# Reshaping a minibinder against the DosC GGDEF domain

Our starting design was a 72-residue minibinder that laid its first helix across the target's β-sheet and ran its N-terminal loop along one strand. The target was the GGDEF domain of the Escherichia coli diguanylate cyclase DosC.

The target sequence: TPLSVLIIDVDKFKEINDTWGHNTGDEILRKVSQAFYDNVRSSDYVFRYGGDEFIIVLTEASENETLRTAERIRSRVEKTKLKAANGEDIALSLSIGAAMFNGHPDYERLIQIADEALYIAKRRGRNRVELWKA

The starting binder: QKKNIIFGLNEAEVRFAIVVAIYKALKGKFEEEIKKILKKEKKKSAKRKELLEILDLDEEDRKFIEDVLKEQ

Modelled complex:
């Protein structure tokens, strides 16, 4: 059965908190969490791993399905309207690293590959999905 | 219906939960390797019982994991 992991980081979250305060950061995390909820299945798992990092385990997803799900989440968040207390629009985006399960159950390697893909997504301009290709 | 969106876990608890989720997805495959990983991760997590309830395991999955965790 196909399985994949997404590691997701909210782009520039610290800068947004520093500029607009923690209440705005909390609203961002709520909106991001809703995007995950709306785009994963009951068989999938979403974990919050830190203040602005999330891990999603897609338990029944091919490589193409993994990319489509990750892209739906990214696009949903990119299009999400968020206004600061003073009425200014706050740009919101995610960087996503994805890794396909390769038949070995060692989750540490799977996580490592997804994390490397996330690093690449950030280096290539953020607001993008990168998937490990075997 | 019910979605597995899980907050409030520390890093070790998230790692344990990921192993259990992988086991659930790979059920019937790599059981011996998964047992080794679960035993390794049980040393790192303080909330194993609570995590098993959160992960919405069916009876068969819960029994497998509980049996592995009982072994020394």
């Amino acid at each position: 059965t196909p399985l994949s992991v997404l590691i997701i980081d909210v782009d520039k979250f610290k800068e947004i908190n520093d500029t607009w305060g923690h209440n705005t950061g909390d609203e961002i995390l709520r909106k991001v969490s809703q995007a995950f909820y709306d785009n994963v299945r009951s068989s999938d798992y979403v974990f919050r791993y830190g203040g602005d990092e999330f891990i999603i385990v897609l338990t029944e997803a091919s490589e193409n399905e993994t990319l489509r799900t990750a892209e739906r989440i990214r696009s949903r968040v990119e299009k999400t309207k968020l206004k600061a207390a003073n009425g200014e629009d706050i740009a919101l985006s995610l960087s996503i690293g994805a890794a396909m399960f390769n038949g070995h159950p060692d989750y540490e390697r799977l996580i490592q590959i997804a994390d490397e893909a996330l690093y690449i997504a950030k280096r290539r301009g953020r607001n993008r999905v990168e998937l490990w290709k075997a | 219906q019910k979605k597995n969106i899980i907050f409030g876990l520390n890093e070790a608890e998230v790692r344990f939960a990921i192993v259990v989720a992988i086991y659930k997805a790979l059920k019937g495959k790599f059981e011996e390797e998964i047992k080794k990983i679960l035993k390794k991760e049980k040393k790192k997590s303080a909330k194993r019982k609570e995590l098993l309830e959160i992960l919405d395991l069916d009876e068969e999955d819960r029994k497998f994991i509980e049996d592995v965790l009982k072994e020394q």

The binder's loop made backbone hydrogen bonds with target V46 and R48. Helix 1 covered target Y45, F47, Y49 and Y107, helix 2 lay against target P105 and Y107, and helix 3 brought L55 onto the sheet. Every structure and binding outcome here came from computation, and none from experiment.

## Trial 1: I5Q, V14I and F30Y

The trio I5Q, V14I and F30Y was worth a look, because it hardly moved predicted binding. Q5 lost target V46 and Y30 lost target G103, while I14 touched target F47 and Y49 as valine had. Those losses may have been minor or offset elsewhere. The starting design remained the running best.

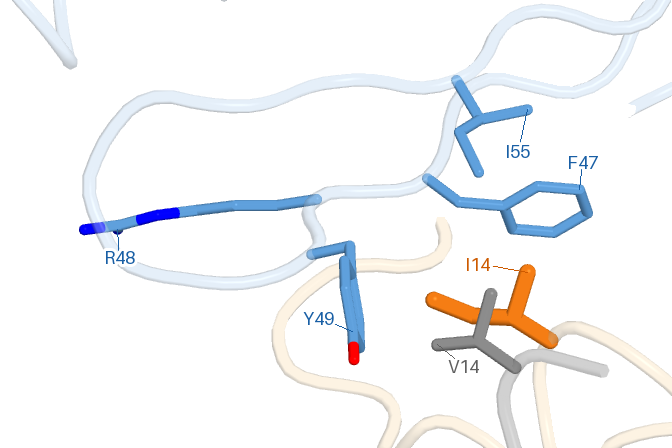
V14I beside target F47, Y49 and I55, with the old side chain gray, the new one orange and target residues blue. Here and below, any dashes link polar atoms that lie close in one sampled model; the description keeps to bonds found in a majority of the models.

## Trial 2: K3L

Once K3L was in place, the binder was predicted to bind about as before. In the loop, leucine added packing against target V40 and V46, but lysine's hydrogen bond to target V40 disappeared, as did those of neighboring N4. It looked like an even trade, and the change was not kept.

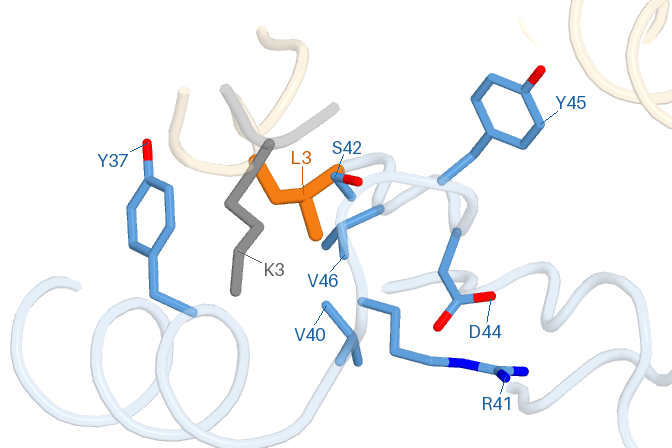
K3L near target Y37, V40 and V46.

## Trial 3: V19L

Engineered into the running best, V19L preserved modelled binding. This helix 1 position rested on target Y107 with either side chain. Elsewhere, I22 gained packing while R15 lost its salt bridge to target E108. Valine stayed.

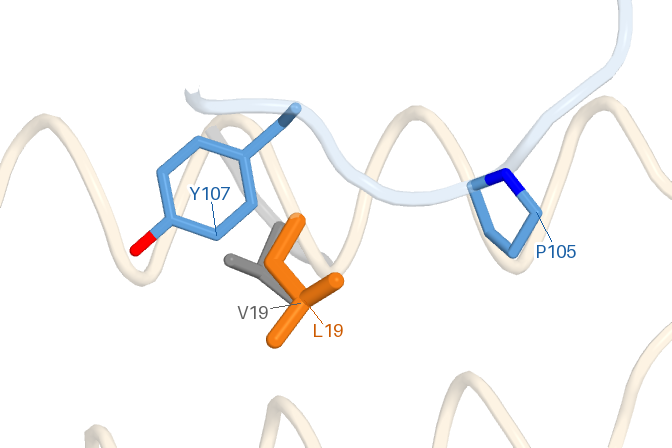
V19L beside target P105 and Y107.

## Trial 4: V19I

V19I was evaluated next, and the computed call was neutral. Isoleucine kept valine's branching and added a carbon, yet it still reached only target Y107. The running best was unchanged.

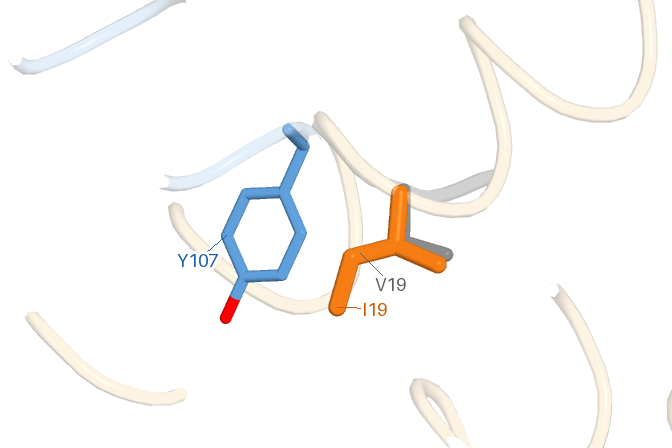
V19I beside target Y107.

## Trial 5: V19M

Within the binder, the V19M change did not appreciably alter predicted affinity, and it was set aside. Flexible methionine also found only target Y107. Taken together, the substitutions suggested that valine already supplied what that ring needed from this position.

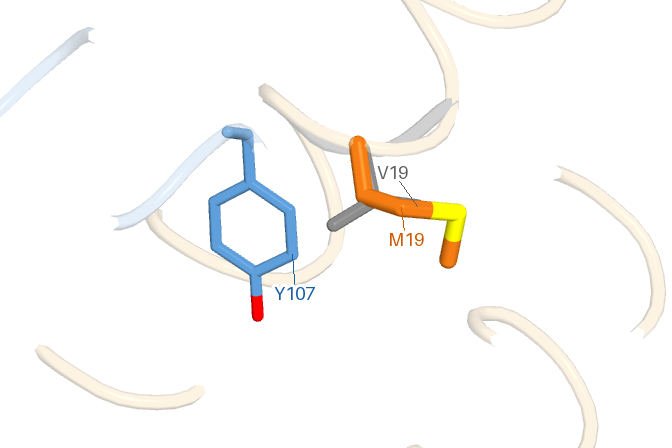
V19M next to target Y107.

## Trial 6: A21L

Edited by A21L, the binder was predicted to bind far more strongly. Alanine, on helix 1, had touched only target Y45, whereas leucine reached target F47 and V57 too. Nearby, I22 gained target F101 and L26 gained target G103 and P105, although K24 lost a hydrogen bond and R15 its salt bridge.

This change came alone, so we can give it the credit. Leucine probably filled a hydrophobic space over the sheet that a methyl group had left open. The A21L design became the running best.

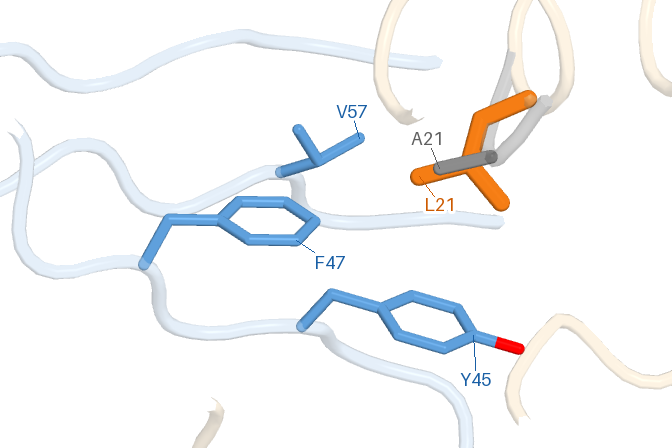
A21L among target Y45, F47 and V57.

## Trial 7: R15W and E33W

R15W with E33W deserved a look, because the pair left expected binding about where it was. On helix 1, W15 added target Y49, I55 and I111 to arginine's contact with target Y107. On helix 2, W33 spread from target P105 to both its neighbors, while E41 lost its hydrogen bond to target Y107. Touching more of the target brought no evident benefit, and neither change was kept.

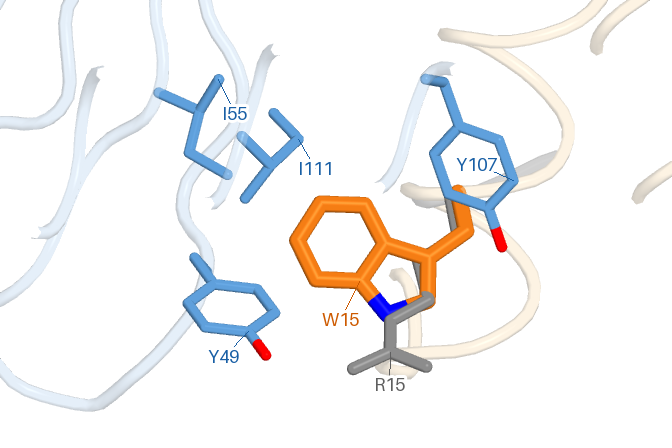
R15W among target Y49, I55, Y107 and I111.

## Trial 8: L9M, I18K and F30L

Once L9M, I18K and F30L were introduced, the binder was predicted to bind far more loosely. Beforehand, L9 had rested on target F47, I18 on target I55 and Y107, and F30 on target P105. Afterward the binder could not be placed reliably, so its new contacts were unknown.

My main suspect is I18K, which put a charge into the hydrophobic face of helix 1, but it was never tested alone. All three were discarded.

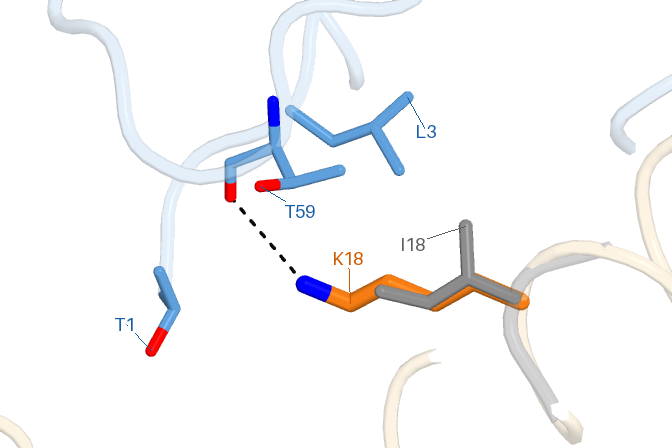
I18K with the old binder overlaid on the new pose, near target T1, L3 and T59.

## Trial 9: I5W, E11V and V14M

Built into the running best, I5W, E11V and V14M loosened predicted binding. In the loop, W5 added target S33 and F36, and on helix 1, M14 added target I55. However, V11 lost glutamate's contact with target Y49, and K40 lost a salt bridge to target E108. Those losses, or the cost of fitting bulkier side chains, may have outweighed the new packing. The running best stood.

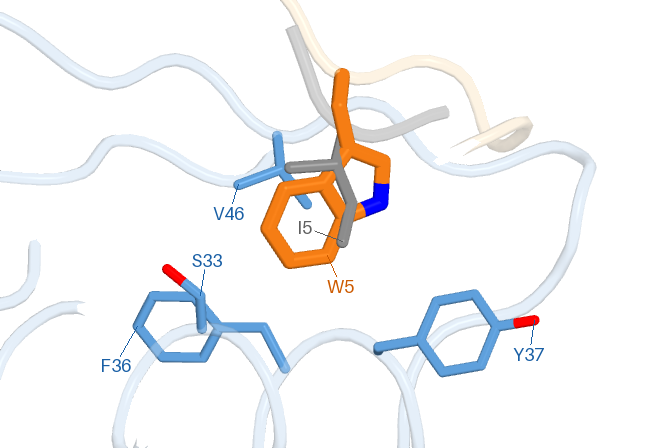
I5W beside target S33, F36, Y37 and V46.

## Trial 10: Q1D, I5K and G8D

Q1D, I5K and G8D were evaluated together, and the computed call was favorable. Position 1 still had no lasting contact, K5 only grazed target Y37 and V46 where isoleucine had packed, and D8 brushed target R48, which glycine had not engaged.

The loop seemed to have shifted, since I6 gave up its backbone bond with target V46 and met target S33 and Y37. That shift, or attraction between aspartate and arginine, might have helped, but the contacts gave no clear explanation. All three changes were carried forward.

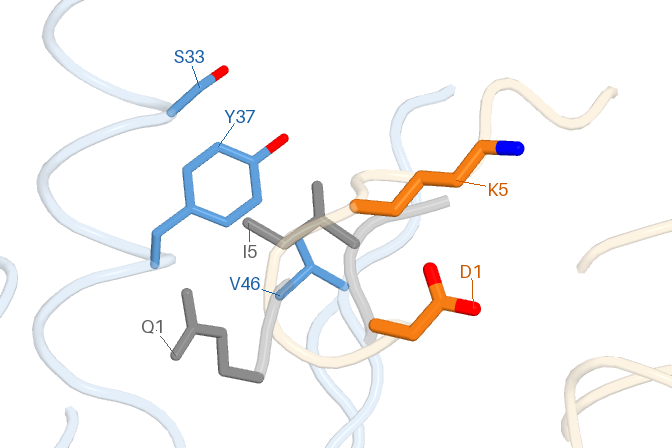
I5K and Q1D, with target S33, Y37 and V46.

## Trial 11: V14I and I37N

Within the binder, the V14I and I37N changes increased predicted affinity. V14 had by now been touching only target F47, and I14 added target Y49 and I55. On helix 2, N37 exchanged packing on target P105 for a hydrogen bond to its backbone, while staying against target Y107. K40 also regained its salt bridge with target E108.

Fuller packing and a well-placed amide were both plausible contributors. Remember, though, that V14I had been part of a neutral set in trial 1, so we cannot assume it acted alone. Both changes joined the running best.

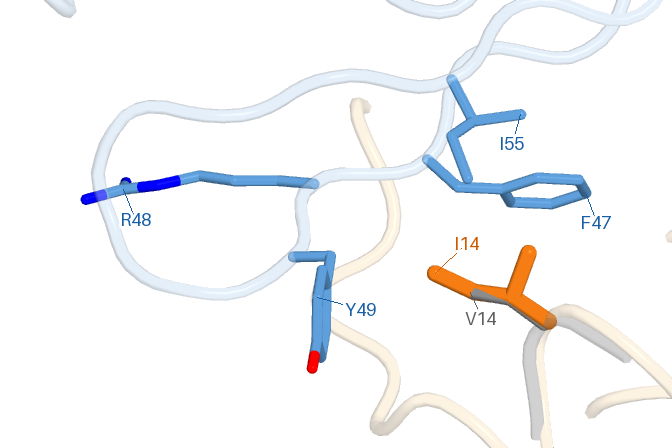
V14I beside target F47, R48, Y49 and I55.

## Trial 12: N4G, F7Y and F30D

Edited by N4G, F7Y and F30D, the binder was expected to bind slightly more strongly. All three sat in loops. G4 only skimmed the target, much as asparagine had, Y7 kept the backbone bonds to target V46 and R48, and D30 still touched target P105. K27 newly met target T1, but little else accounted for the small gain. This became the running best.

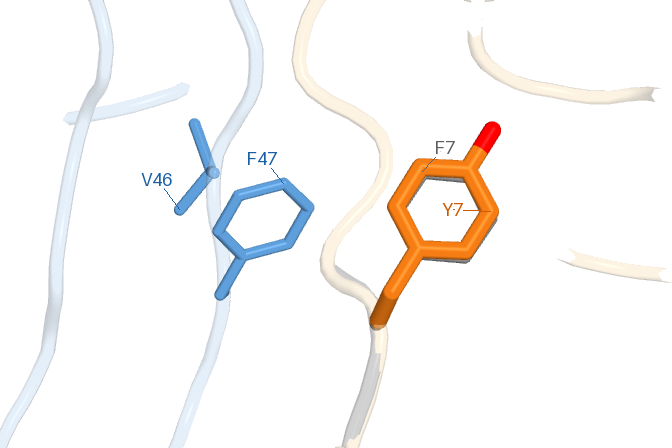
F7Y beside target V46 and F47.

## Trial 13: K2N and V19I

K2N with V19I merited a look, because predicted binding barely moved. K2 had lacked a steady partner, whereas N2 hydrogen-bonded to target S42 and Y45, and I19 stayed on target Y107. Meanwhile, I6 and D8 came away from target R48, and E11 from target Y49, perhaps cancelling the gain. Neither change was retained.

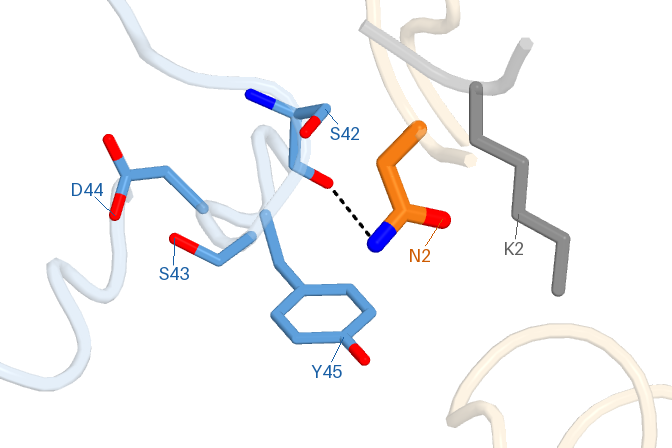
K2N beside target S42, S43, D44 and Y45.

## Trial 14: I6G, E11L and D30Y

With I6G, E11L and D30Y in place, the modelled binder bound about as before. Glycine gave up isoleucine's packing on target S33, V46, R48 and F54, making a backbone hydrogen bond to target Y37 instead. L11 still touched target Y49, and Y30 target P105. New contacts from D1 and K2 hinted that the loop compensated by resettling. The running best did not change.

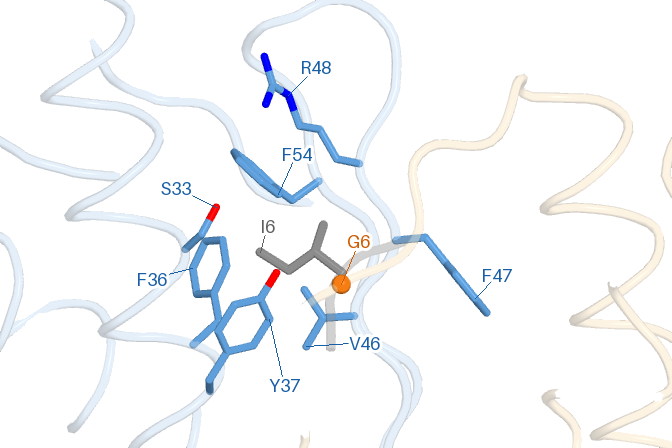
I6G near target S33, Y37, V46, R48 and F54.

## Trial 15: K2N

Engineered alone into the running best, K2N preserved predicted binding. Asparagine again bonded to target S42 and Y45, while I6 lost target R48 and F54. Fastening the tip of the loop apparently cost packing farther along it. Lysine stayed.

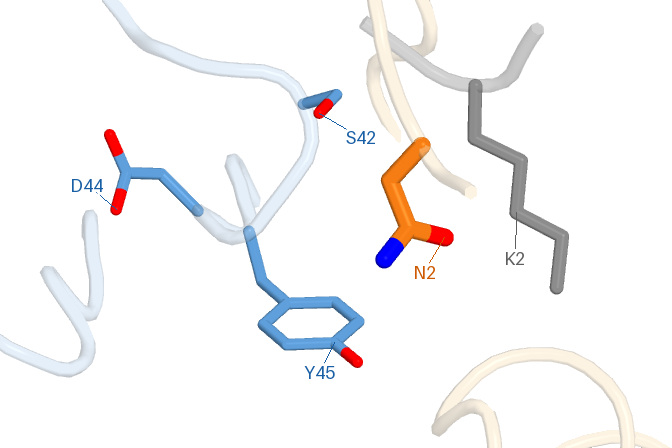
K2N near target S42, D44 and Y45.

## Trial 16: I6T and D30S

I6T and D30S were evaluated as a pair, and the computed call was unfavorable. T6 kept most of isoleucine's partners and hydrogen-bonded to target Y37, while S30 remained on target P105. A25 and K27 both lost target T1.

Trial 14 had tolerated losing both I6 and those contacts with target T1, so neither loss seemed a sufficient explanation. A hydroxyl among hydrophobic neighbors may have been costly, though a role for serine could not be excluded. Both changes were dropped.

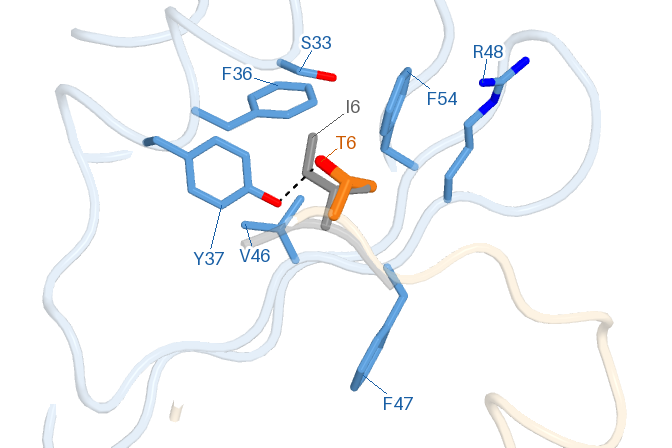
I6T among target Y37, V46, F47, R48 and F54.

## The final design

The overall best came from trial 12 and carried Q1D, N4G, I5K, F7Y, G8D, V14I, A21L, F30D and I37N. It was predicted to bind far better than the start, with a confidently modelled interface.

Its sequence: DKKGKIYDLNEAEIRFAIVVLIYKALKGKDEEEIKKNLKKEKKKSAKRKELLEILDLDEEDRKFIEDVLKEQ

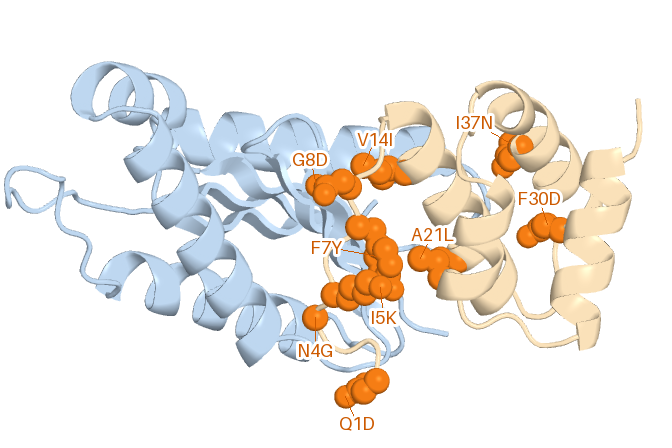
The final complex, with the target pale blue, the binder pale orange and side chains that differ from the start as orange spheres.

## What this target wanted

The predictions favored a hydrophobic face on helix 1, covering target Y45, F47, Y49, I55 and V57 and continuing toward target F101, Y107 and I111. Leucine at binder position 21 was the clearest lesson, and aliphatic I14, I18, I22 and L26 accompanied it. Valine sufficed at position 19.

Around that core, the favored design paired the backbone of binder Y7 and L9 with the target strand at V46 and R48, with I6 packed alongside. Helix 2 offered polar partners, namely the N37 amide for the backbone of target P105, E41 for target Y107 and K40 for target E108.

The predictions argued against a charge at binder position 18, and more tentatively against threonine at 6 or the combination of I5W, E11V and V14M, all on evidence from grouped changes. They gave no net reward for tryptophans at 15 and 33 or extra hydrogen bonds from position 2. What they favored most clearly was filling out the hydrophobic contact with the target's sheet.